# Engineering an antibody Fv against a DsrE family protein

The target is a DsrE family protein from Bacteroidota.

Target sequence: MTYKAIIQLMSGDEAVIKSMASQISNLRTALDNNVEVELVCHGQSADFVVNAGNKWGDIIQKLLSMSVKIVACENMLKARNISAVQLYPGIKTVPAAIAELVIKQQEGWSYIKAGF

Starting Fv, numbered sequentially along each chain: VH: QVQLVQSGAEVKKPGASVKVSCKASGYTSTYKLIHWVRQAPGQGLEWMGYIDLEDGKANYHQNFKDRVTMTRDTSISTAYMELSRLRSDDTAVYYCARSLYTNHGGSLMDPWGQGTTVTVSS VL: DIVMSQSPSSLSASVGDRVTITCKSSQSLYASGNKLNFLAWYQQKPGKSPKLLIYWASKRQSGVPDRFSGSGSGTDFTLTISSLQPEDFATYYCQQLYDGYTFGQGTKLEIK

Predicted structure:
């Protein structure tokens, strides 16, 4: 049986992003890598997912190498005039982060809020 | 050690479609975007778009979005580019290229496939 | 689209010459968050696929000889070959990575 976690990132704060990355690593270790992880980015997390000026590349590459699915909210992107080709390579989109969170929880995924 | 091997040359008539394949070997698991770029004889490089091999979602340059479809078959690590309603000015070499990532963003194109010549003539 | 304009369109030079190719973008490619310019240079030899030379405007890709250097910021960028070699006969393309992935029109370098 594979565990499934959906993680909500709403913050661009360094402390939140670093804690989130550590927690994902710890989660995978604790479950012997038998966990599927989706990271949903919306709210104030646009700087985490954009291409130009992104300072989180080391974290993003680590998460992608662990097969973490990173998705950005299209509503967040539209509000900031960010197109899909402006995203950090490998990051995907969903129409609405809130809907994705509801859908995955109803599919049996465990919800975790990134940060404090 | 990642290699991109493309399908062979094609000769098509105006109005037809062409489907070019691009197979990745020596695969790494970290990042799976494939770009498509074409080059008409004696001309420069023209970016057409990319496809994410993981989920099959594509992003197209505006000039091609009405005629291009990018797809993939994950079981054989292969991306496809199909261009429809061909015109004589679609005669070109069509390249695929893998995304090479950096820690600072940007999707650099490295390596490239060998290219596929598509000739559109009456 | 960000439009990329290269100059000159073609150039003839002798072995040993210093060669300069320029590239201008219609918008700034400078990203203040990480202080990098999202500009790459590619070399394409006749009958071959392009190869990556330079990224972030000035960083050489592994295996690229020291005679190749990139410079510039914002909207104005330069590729320099300090001492031209016979194997440098090629067409050179700049590419923006800031918003999409569009190329300049190319500069064909011919050796006299």
């Amino acid at each position: 049986m594979t565990y499934k976690a959906i993680i909500q990132l709403m913050s661009g704060d360094e402390a939140v992003i670093k804690s989130m990355a550590s927690q994902i690593s710890n989660l995978r270790t604790a479950l012997d890598n038998n966990v599927e992880v989706e990271l949903v980015c919306h709210g104030q997390s646009a700087d985490f997912v954009v291409n130009a000026g992104n300072k989180w590349g080391d974290i993003i590459q680590k998460l992608l190498s662990m097969s973490v699915k990173i998705v950005a909210c299209e509503n967040m992107l539209k509000a900031r005039n960010i197109s899909a080709v402006q995203l950090y390579p490998g990051i995907k989109t969903v129409p609405a982060a809130i809907a994705e969170l509801v859908i995955k929880q109803q599919e049996g995924w465990s919800y975790i809020k990134a940060g404090f | 050690q990642v290699q991109l091997v493309q399908s062979g040359a094609e000769v098509k008539k105006p109005g037809a479609s062409v489907k070019v394949s691009c197979k990745a070997s020596g695969y790494t698991s970290t990042y799976k975007l494939i770009h498509w770029v074409r080059q008409a004889p004696g001309q420069g490089l023209e970016w057409m778009g990319y496809i994410d091999l993981e989920d099959g979602k594509a992003n197209y340059h505006q000039n091609f979005k009405d005629r291009v479809t990018m797809t993939r078959d994950t079981s054989i690590s292969t991306a496809y580019m199909e261009l429809s309603r061909l015109r004589s000015d679609d005669t070109a070499v069509y390249y695929c290229a893998r995304s090479l990532y950096t820690n600072h963003g940007g999707s650099l194109m490295d390596p490239w496939g060998q290219g596929t010549t598509v000739t559109v003539s009456s | 689209d960000i439009v990329m304009s290269q100059s000159p369109s073609s150039l003839s030079a002798s072995v040993g010459d210093r060669v300069t190719i320029t590239c201008k973008s219609s918008q700034s490619l400078y990203a203040s968050g990480n202080k990098l310019n999202f500009l790459a240079w590619y070399q394409q030899k006749p009958g071959k696929s392009p190869k990556l030379l330079i990224y972030w405007a000035s960083k050489r890709q592994s295996g690229v000889p020291d005679r190749f250097s990139g410079s510039g910021s914002g909207t104005d960028f330069t590729l320099t070959i300090s001492s031209l070699q016979p194997e440098d006969f090629a067409t050179y393309y700049c590419q923006q990575l800031y918003d999409g992935y569009t190329f300049g029109q190319g500069t064909k370098l011919e050796i006299k």

All structures and binding effects here are computed, not measured, and may be mistaken.

## CDR-H3 and CDR-L1

The first variant is heavy N103K + light F38Y. Heavy Asn103 rests against target Gly57 and Asp58, hydrogen bonding to the latter, while light Phe38 covers target Asn51 and Ala52. In silico, the pair should raise affinity, and it becomes the current lead.

Heavy Lys103 lies against the acidic target Asp58 and forms a backbone hydrogen bond with target Gly57. Light Tyr38 bonds to the backbone of target Gly53, and heavy Lys57 now reaches target Thr93. Charge pairing or the added hydroxyl could help, but neither swap is tested alone.

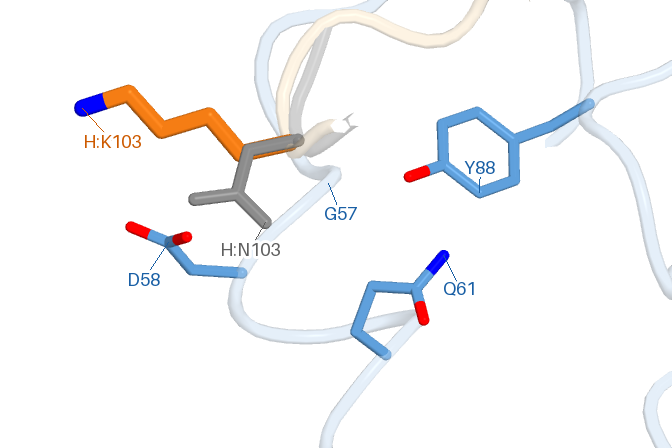
Heavy N103K near target Gly57, Asp58, Gln61 and Tyr88, with the old side chain gray, the new one orange and target residues blue. Throughout, dashed lines are the polar contacts of just the one model drawn; a bond that most other predictions lack is treated as absent in the text.

The binder is next changed by heavy G105S, at a glycine that grazes target Asn51, Tyr88 and Pro89. No net effect on binding is predicted, and the lead stands. Serine also makes little contact. A new salt bridge from heavy Asp55 to target Lys92 may offset a lost backbone hydrogen bond from heavy Thr102 to target Tyr88.

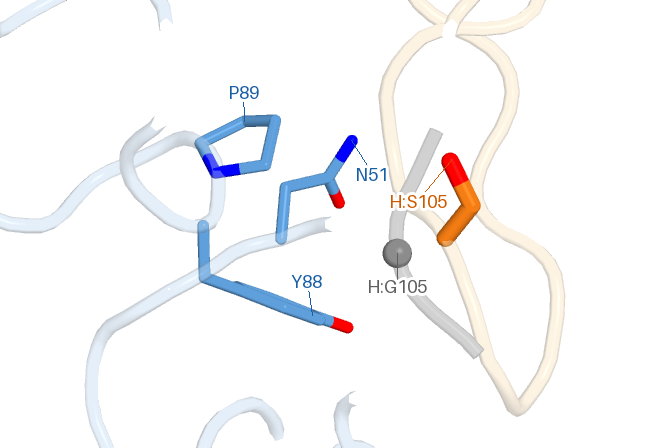
Heavy G105S beside target Asn51, Tyr88 and Pro89.

Light Y38W replaces the tyrosine that touches target Ala52 and bonds to target Gly53. Given this swap, the variant is expected to fall far short of the current lead in binding. It yields no reliable bound structure, though the larger indole, lacking the hydroxyl, plausibly fits poorly against this stretch of backbone.

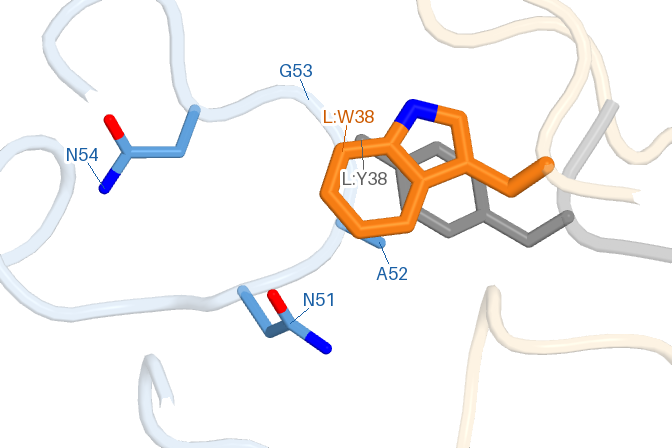
Light Y38W with target Asn51, Ala52, Gly53 and Asn54.

Heavy L33F + light A31Y puts aromatic rings where leucine meets target Pro89 and alanine meets target Ala52. Engineered into the current lead, the pair is predicted to loosen binding greatly. The Fv can no longer be placed with confidence. Crowding is a reasonable guess, but either ring could be responsible.

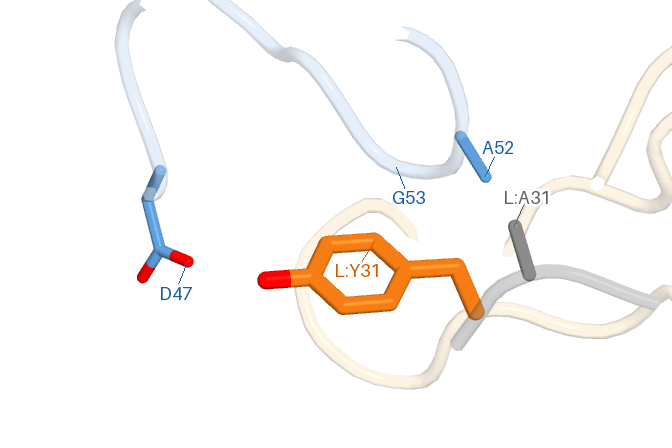
Light A31Y near target Asp47, Ala52 and Gly53.

## CDR-H2 and the light-chain loops

Heavy N59R lengthens a side chain lying against target Val85. The prediction: likely on par with the current lead, which is retained. Arginine touches both target Ala84 and Val85, but neither offers its charge a partner, which may explain why the wider contact brings no gain.

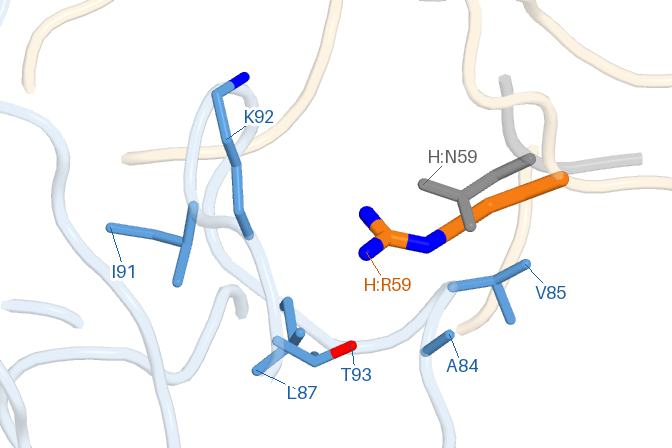
Heavy N59R among target residues including Ala84, Val85 and Lys92.

Light A31S adds a hydroxyl to the methyl group touching target Ala52. In this variant, the binder's modelled hold on the target is weaker. Serine hydrogen bonds to the backbone of target Gly53, but, among other shifts, light Asn34 loses its bond to the backbone of target Asn54. A new hydrogen bond may not repay the cost of shedding water and disturbing a neighbor.

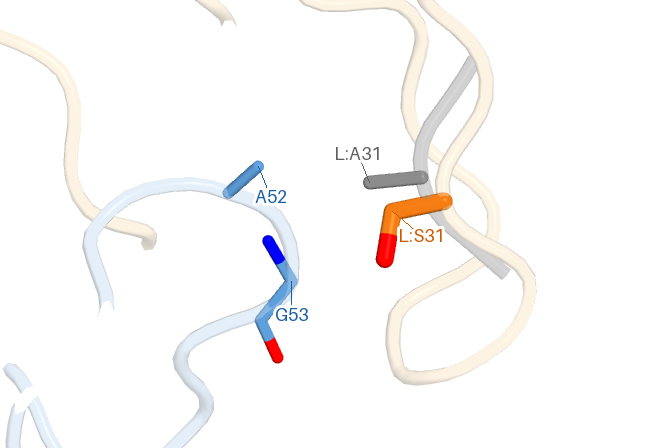
Light A31S beside target Ala52 and Gly53.

Light Y101W enlarges a residue that only brushes target Pro89. In silico, the swap should not alter affinity, and it is not kept. Tryptophan meets target Val85 and heavy Thr102 bonds to target Gln61, while heavy Tyr101 leaves that glutamine and heavy Lys57 releases target Thr93. The gains and losses appear to cancel.

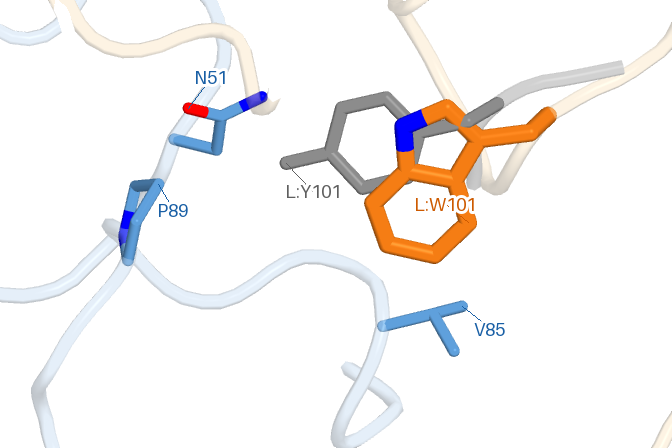
Light Y101W with target Asn51, Val85 and Pro89.

## CDR-H3 and CDR-L3

Heavy G106R changes a glycine whose backbone hydrogen bonds to target Asn51. What follows for predicted binding is severe impairment. No dependable pose emerges, so the cause is uncertain: the loop may need glycine's unusual backbone angles, or simply lack room for arginine.

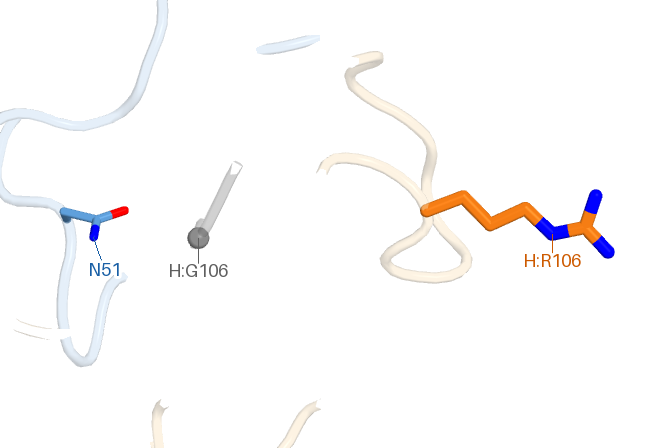
Heavy G106R laid onto the earlier design's pose, beside target Asn51.

Heavy K103D reverses the charge of the residue touching target Gly57 and Asp58. Given this swap, the variant is expected to equal the current lead in binding, and lysine stays. Aspartate gives up the packing but retains the backbone bond to target Gly57, while heavy Asp55 pairs with target Lys92 and light Asp99 bonds to target Gln86. A positive charge therefore seems dispensable here.

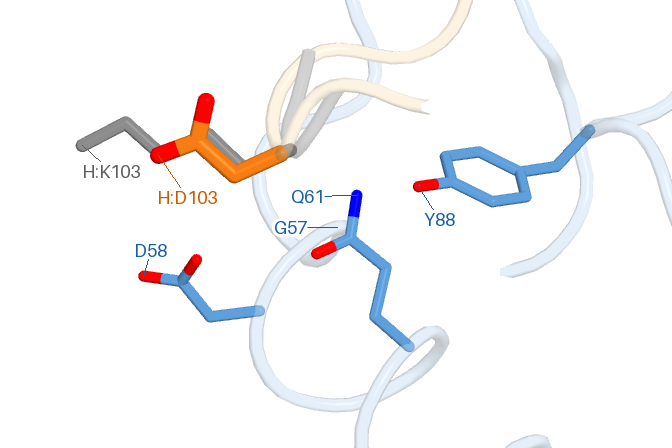
Heavy K103D near target Gly57, Asp58, Gln61 and Tyr88.

Heavy Y101L exchanges a ring resting on target Gln61 for a branched aliphatic side chain. Engineered into the current lead, it is predicted to tighten binding greatly, and it is carried forward.

Leucine touches target Tyr88 and Pro89 as well as Gln61. Heavy Leu33 reaches target Gly90, heavy Glu54 bonds to target Ser67, and heavy Asp55 forms a salt bridge with target Lys92, although some other contacts lapse. The compact, nonpolar side chain probably suits the target's tyrosine and proline rings and lets neighboring loops settle.

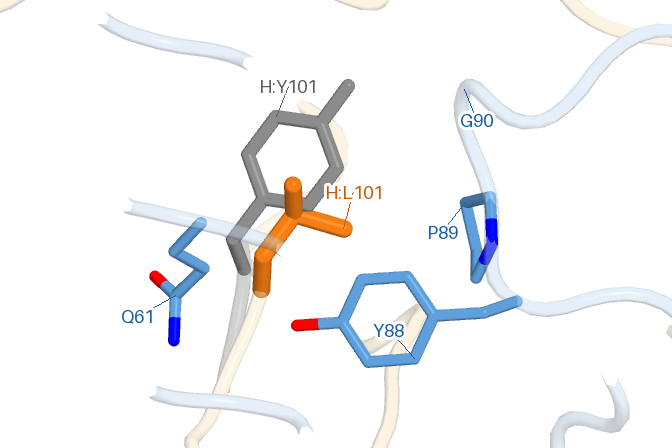
Heavy Y101L with target Gln61, Tyr88, Pro89 and Gly90.

Heavy G105A + light Y98P alters the glycine skimming target Asn51 and Tyr88 and a tyrosine lying on target Ala52. The prediction: likely a far poorer binder than the current lead. Both new residues keep those contacts, but backbone bonds vanish from light Leu97 to target Asn51 and from heavy Lys103 to target Gly57. Proline may distort CDR-L3, though alanine could also contribute.

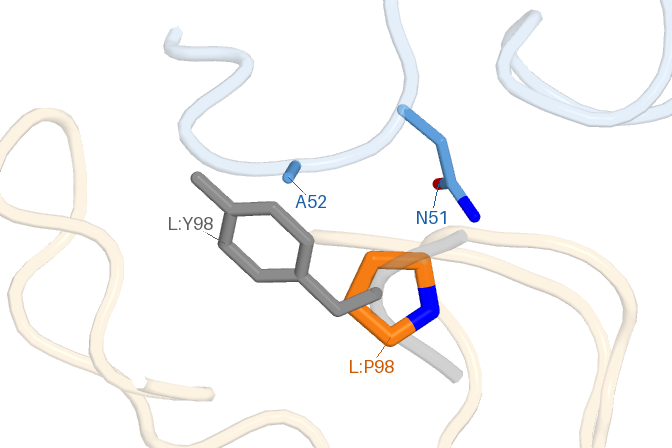
Light Y98P beside target Asn51 and Ala52.

Heavy G105H + light Y98F replaces the same glycine near target Asn51 and Tyr88 and the same tyrosine on target Ala52. In this variant, the computed hold on the target is much weaker. Local contacts hardly change, but heavy Leu33, Asp52 and Glu54 lose contacts with target Gly90, Lys92 and Ser67, respectively. Histidine's bulk might shift the heavy chain, or the missing hydroxyl might matter; the two effects cannot be separated.

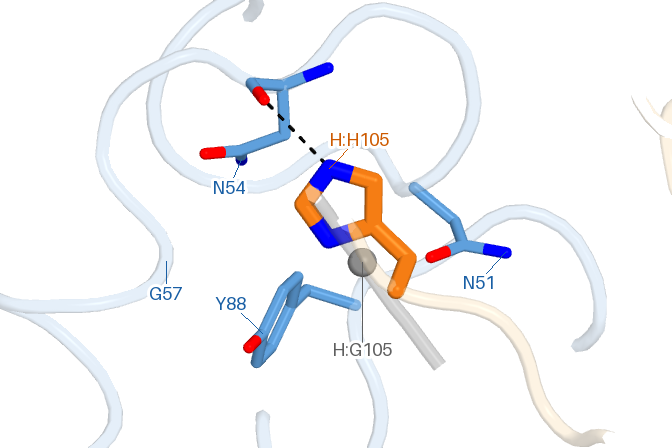
Heavy G105H near target Asn51, Asn54, Gly57 and Tyr88.

Heavy S107L enlarges a small residue set against target Pro89. In silico, it should lower affinity. Leucine still touches the proline, but heavy Leu33, Asp52 and Glu54 lose the same contacts as in the preceding variant. Despite some packing gained elsewhere, the extra bulk may prop those loops away from the target.

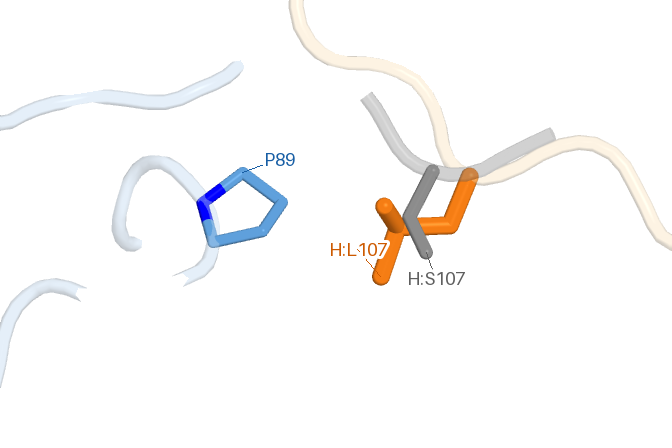
Heavy S107L beside target Pro89.

The binder is then changed by heavy T102F + heavy K103N. The threonine's backbone bonds to target Gln61 and Tyr88, while the lysine bonds to target Gly57 and touches target Asp58. The predicted consequence is impaired binding. Those contacts survive and asparagine adds a hydrogen bond to target Asp58, but heavy Leu101 loses its packing against target Gln61 and Tyr88. Either swap may have unsettled this neighbor.

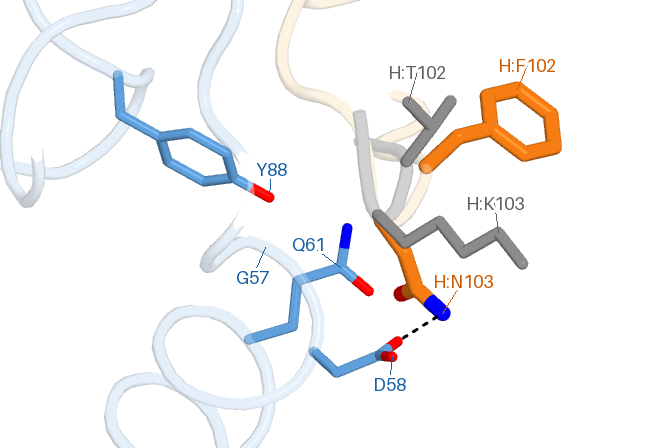
Heavy T102F + heavy K103N with target Gly57, Asp58, Gln61 and Tyr88.

## Around target Lys92, Tyr88 and Gln86

Heavy K57Y replaces a lysine lying against target Lys92. Given this swap, the variant is expected to surpass the current lead in binding, and it takes over as lead. Tyrosine keeps the contact, probably relieving repulsion between like charges while offering a flat surface to the target lysine's carbon chain. Among the accompanying shifts, heavy Thr30 replaces heavy Glu54 in bonding to target Ser67, and heavy Leu101 bonds to target Gln61 through its backbone but leaves target Tyr88.

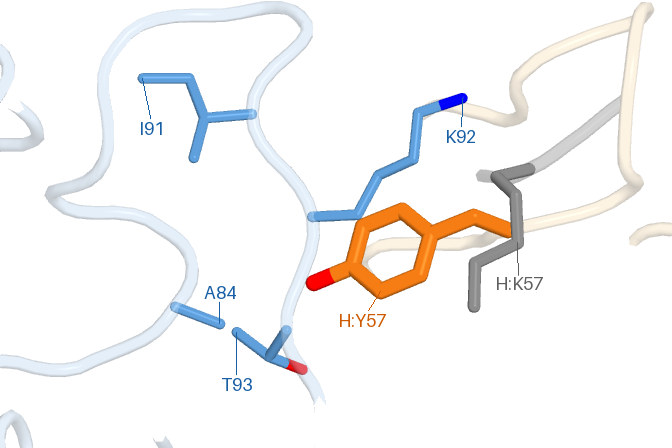
Heavy K57Y near target Ala84, Ile91, Lys92 and Thr93.

Heavy T102K alters a residue whose backbone bonds to target Tyr88. Engineered into the current lead, it is predicted to preserve binding, and threonine is retained. The lysine's backbone bonds to target Gln61 instead. This position seems to engage mainly through its main chain, leaving a longer side chain little to add.

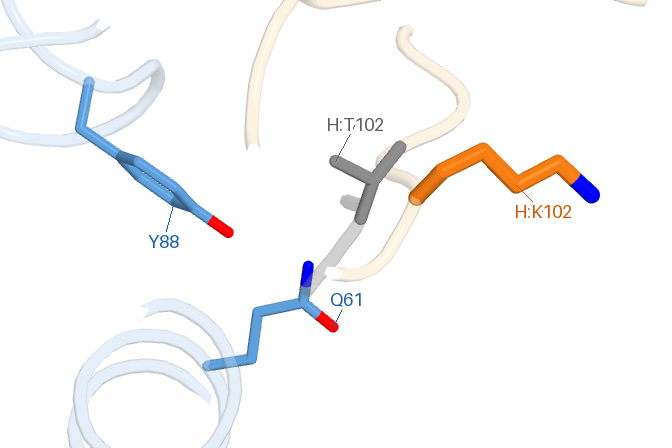
Heavy T102K beside target Gln61 and Tyr88.

Light D99S shortens a residue that touches and hydrogen bonds to target Gln86. The prediction: likely on par with the current lead, which stays. Serine only skims target Val85 and Gln86, while heavy Thr30 gains bonds to the backbone of target Leu64 and Ser65. The aspartate's bond may be worth little, or these gains may compensate.

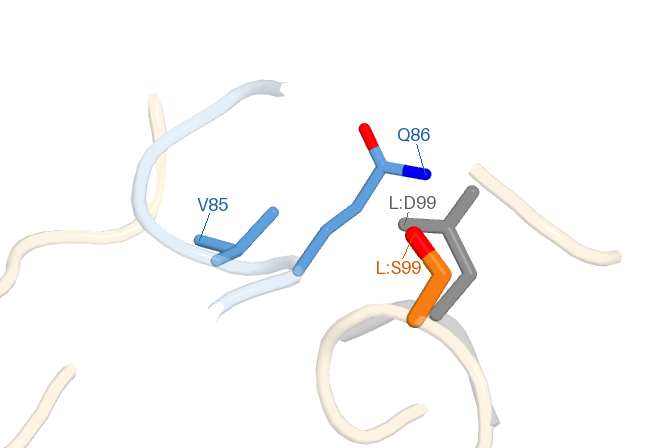
Light D99S with target Val85 and Gln86.

## The whole interface

The best design combines heavy K57Y + heavy Y101L + heavy N103K + light F38Y and is predicted to bind far better than the starting Fv.

Final sequence: VH: QVQLVQSGAEVKKPGASVKVSCKASGYTSTYKLIHWVRQAPGQGLEWMGYIDLEDGYANYHQNFKDRVTMTRDTSISTAYMELSRLRSDDTAVYYCARSLLTKHGGSLMDPWGQGTTVTVSS VL: DIVMSQSPSSLSASVGDRVTITCKSSQSLYASGNKLNYLAWYQQKPGKSPKLLIYWASKRQSGVPDRFSGSGSGTDFTLTISSLQPEDFATYYCQQLYDGYTFGQGTKLEIK

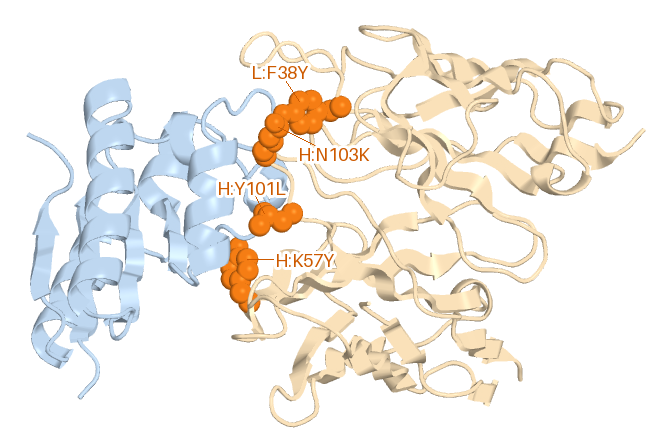
The final complex, with the target pale blue, the binder pale orange and side chains that differ from the start as orange spheres.

The predictions most clearly favor a compact hydrophobic leucine at heavy 101, which finally lies against target Gln61 and Leu64. At target Lys92 they favor tyrosine over lysine at heavy 57, alongside salt bridges from heavy Asp52 and Asp55. Target Pro89 is covered by the modest side chains of heavy Leu33 and Ser107. The target stretch from Asn51 to Asn54 is held by light Ala31, Asn34, Tyr38 and Tyr98, with backbone bonds from light Leu97 and heavy Gly106.

Heavy 59, 102, 103 and 105 and light 99 and 101 each tolerate a single swap without predicted gain. The swaps to avoid are tryptophan at light 38, serine at light 31, arginine at heavy 106 and leucine at heavy 107. Also disfavored, though tested only in pairs, are rings at heavy 33 and light 31, joint changes at heavy 105 and light 98, and heavy T102F + heavy K103N. Overall, the predictions favor close-fitting side chains that leave the loops free to hydrogen bond through their backbones.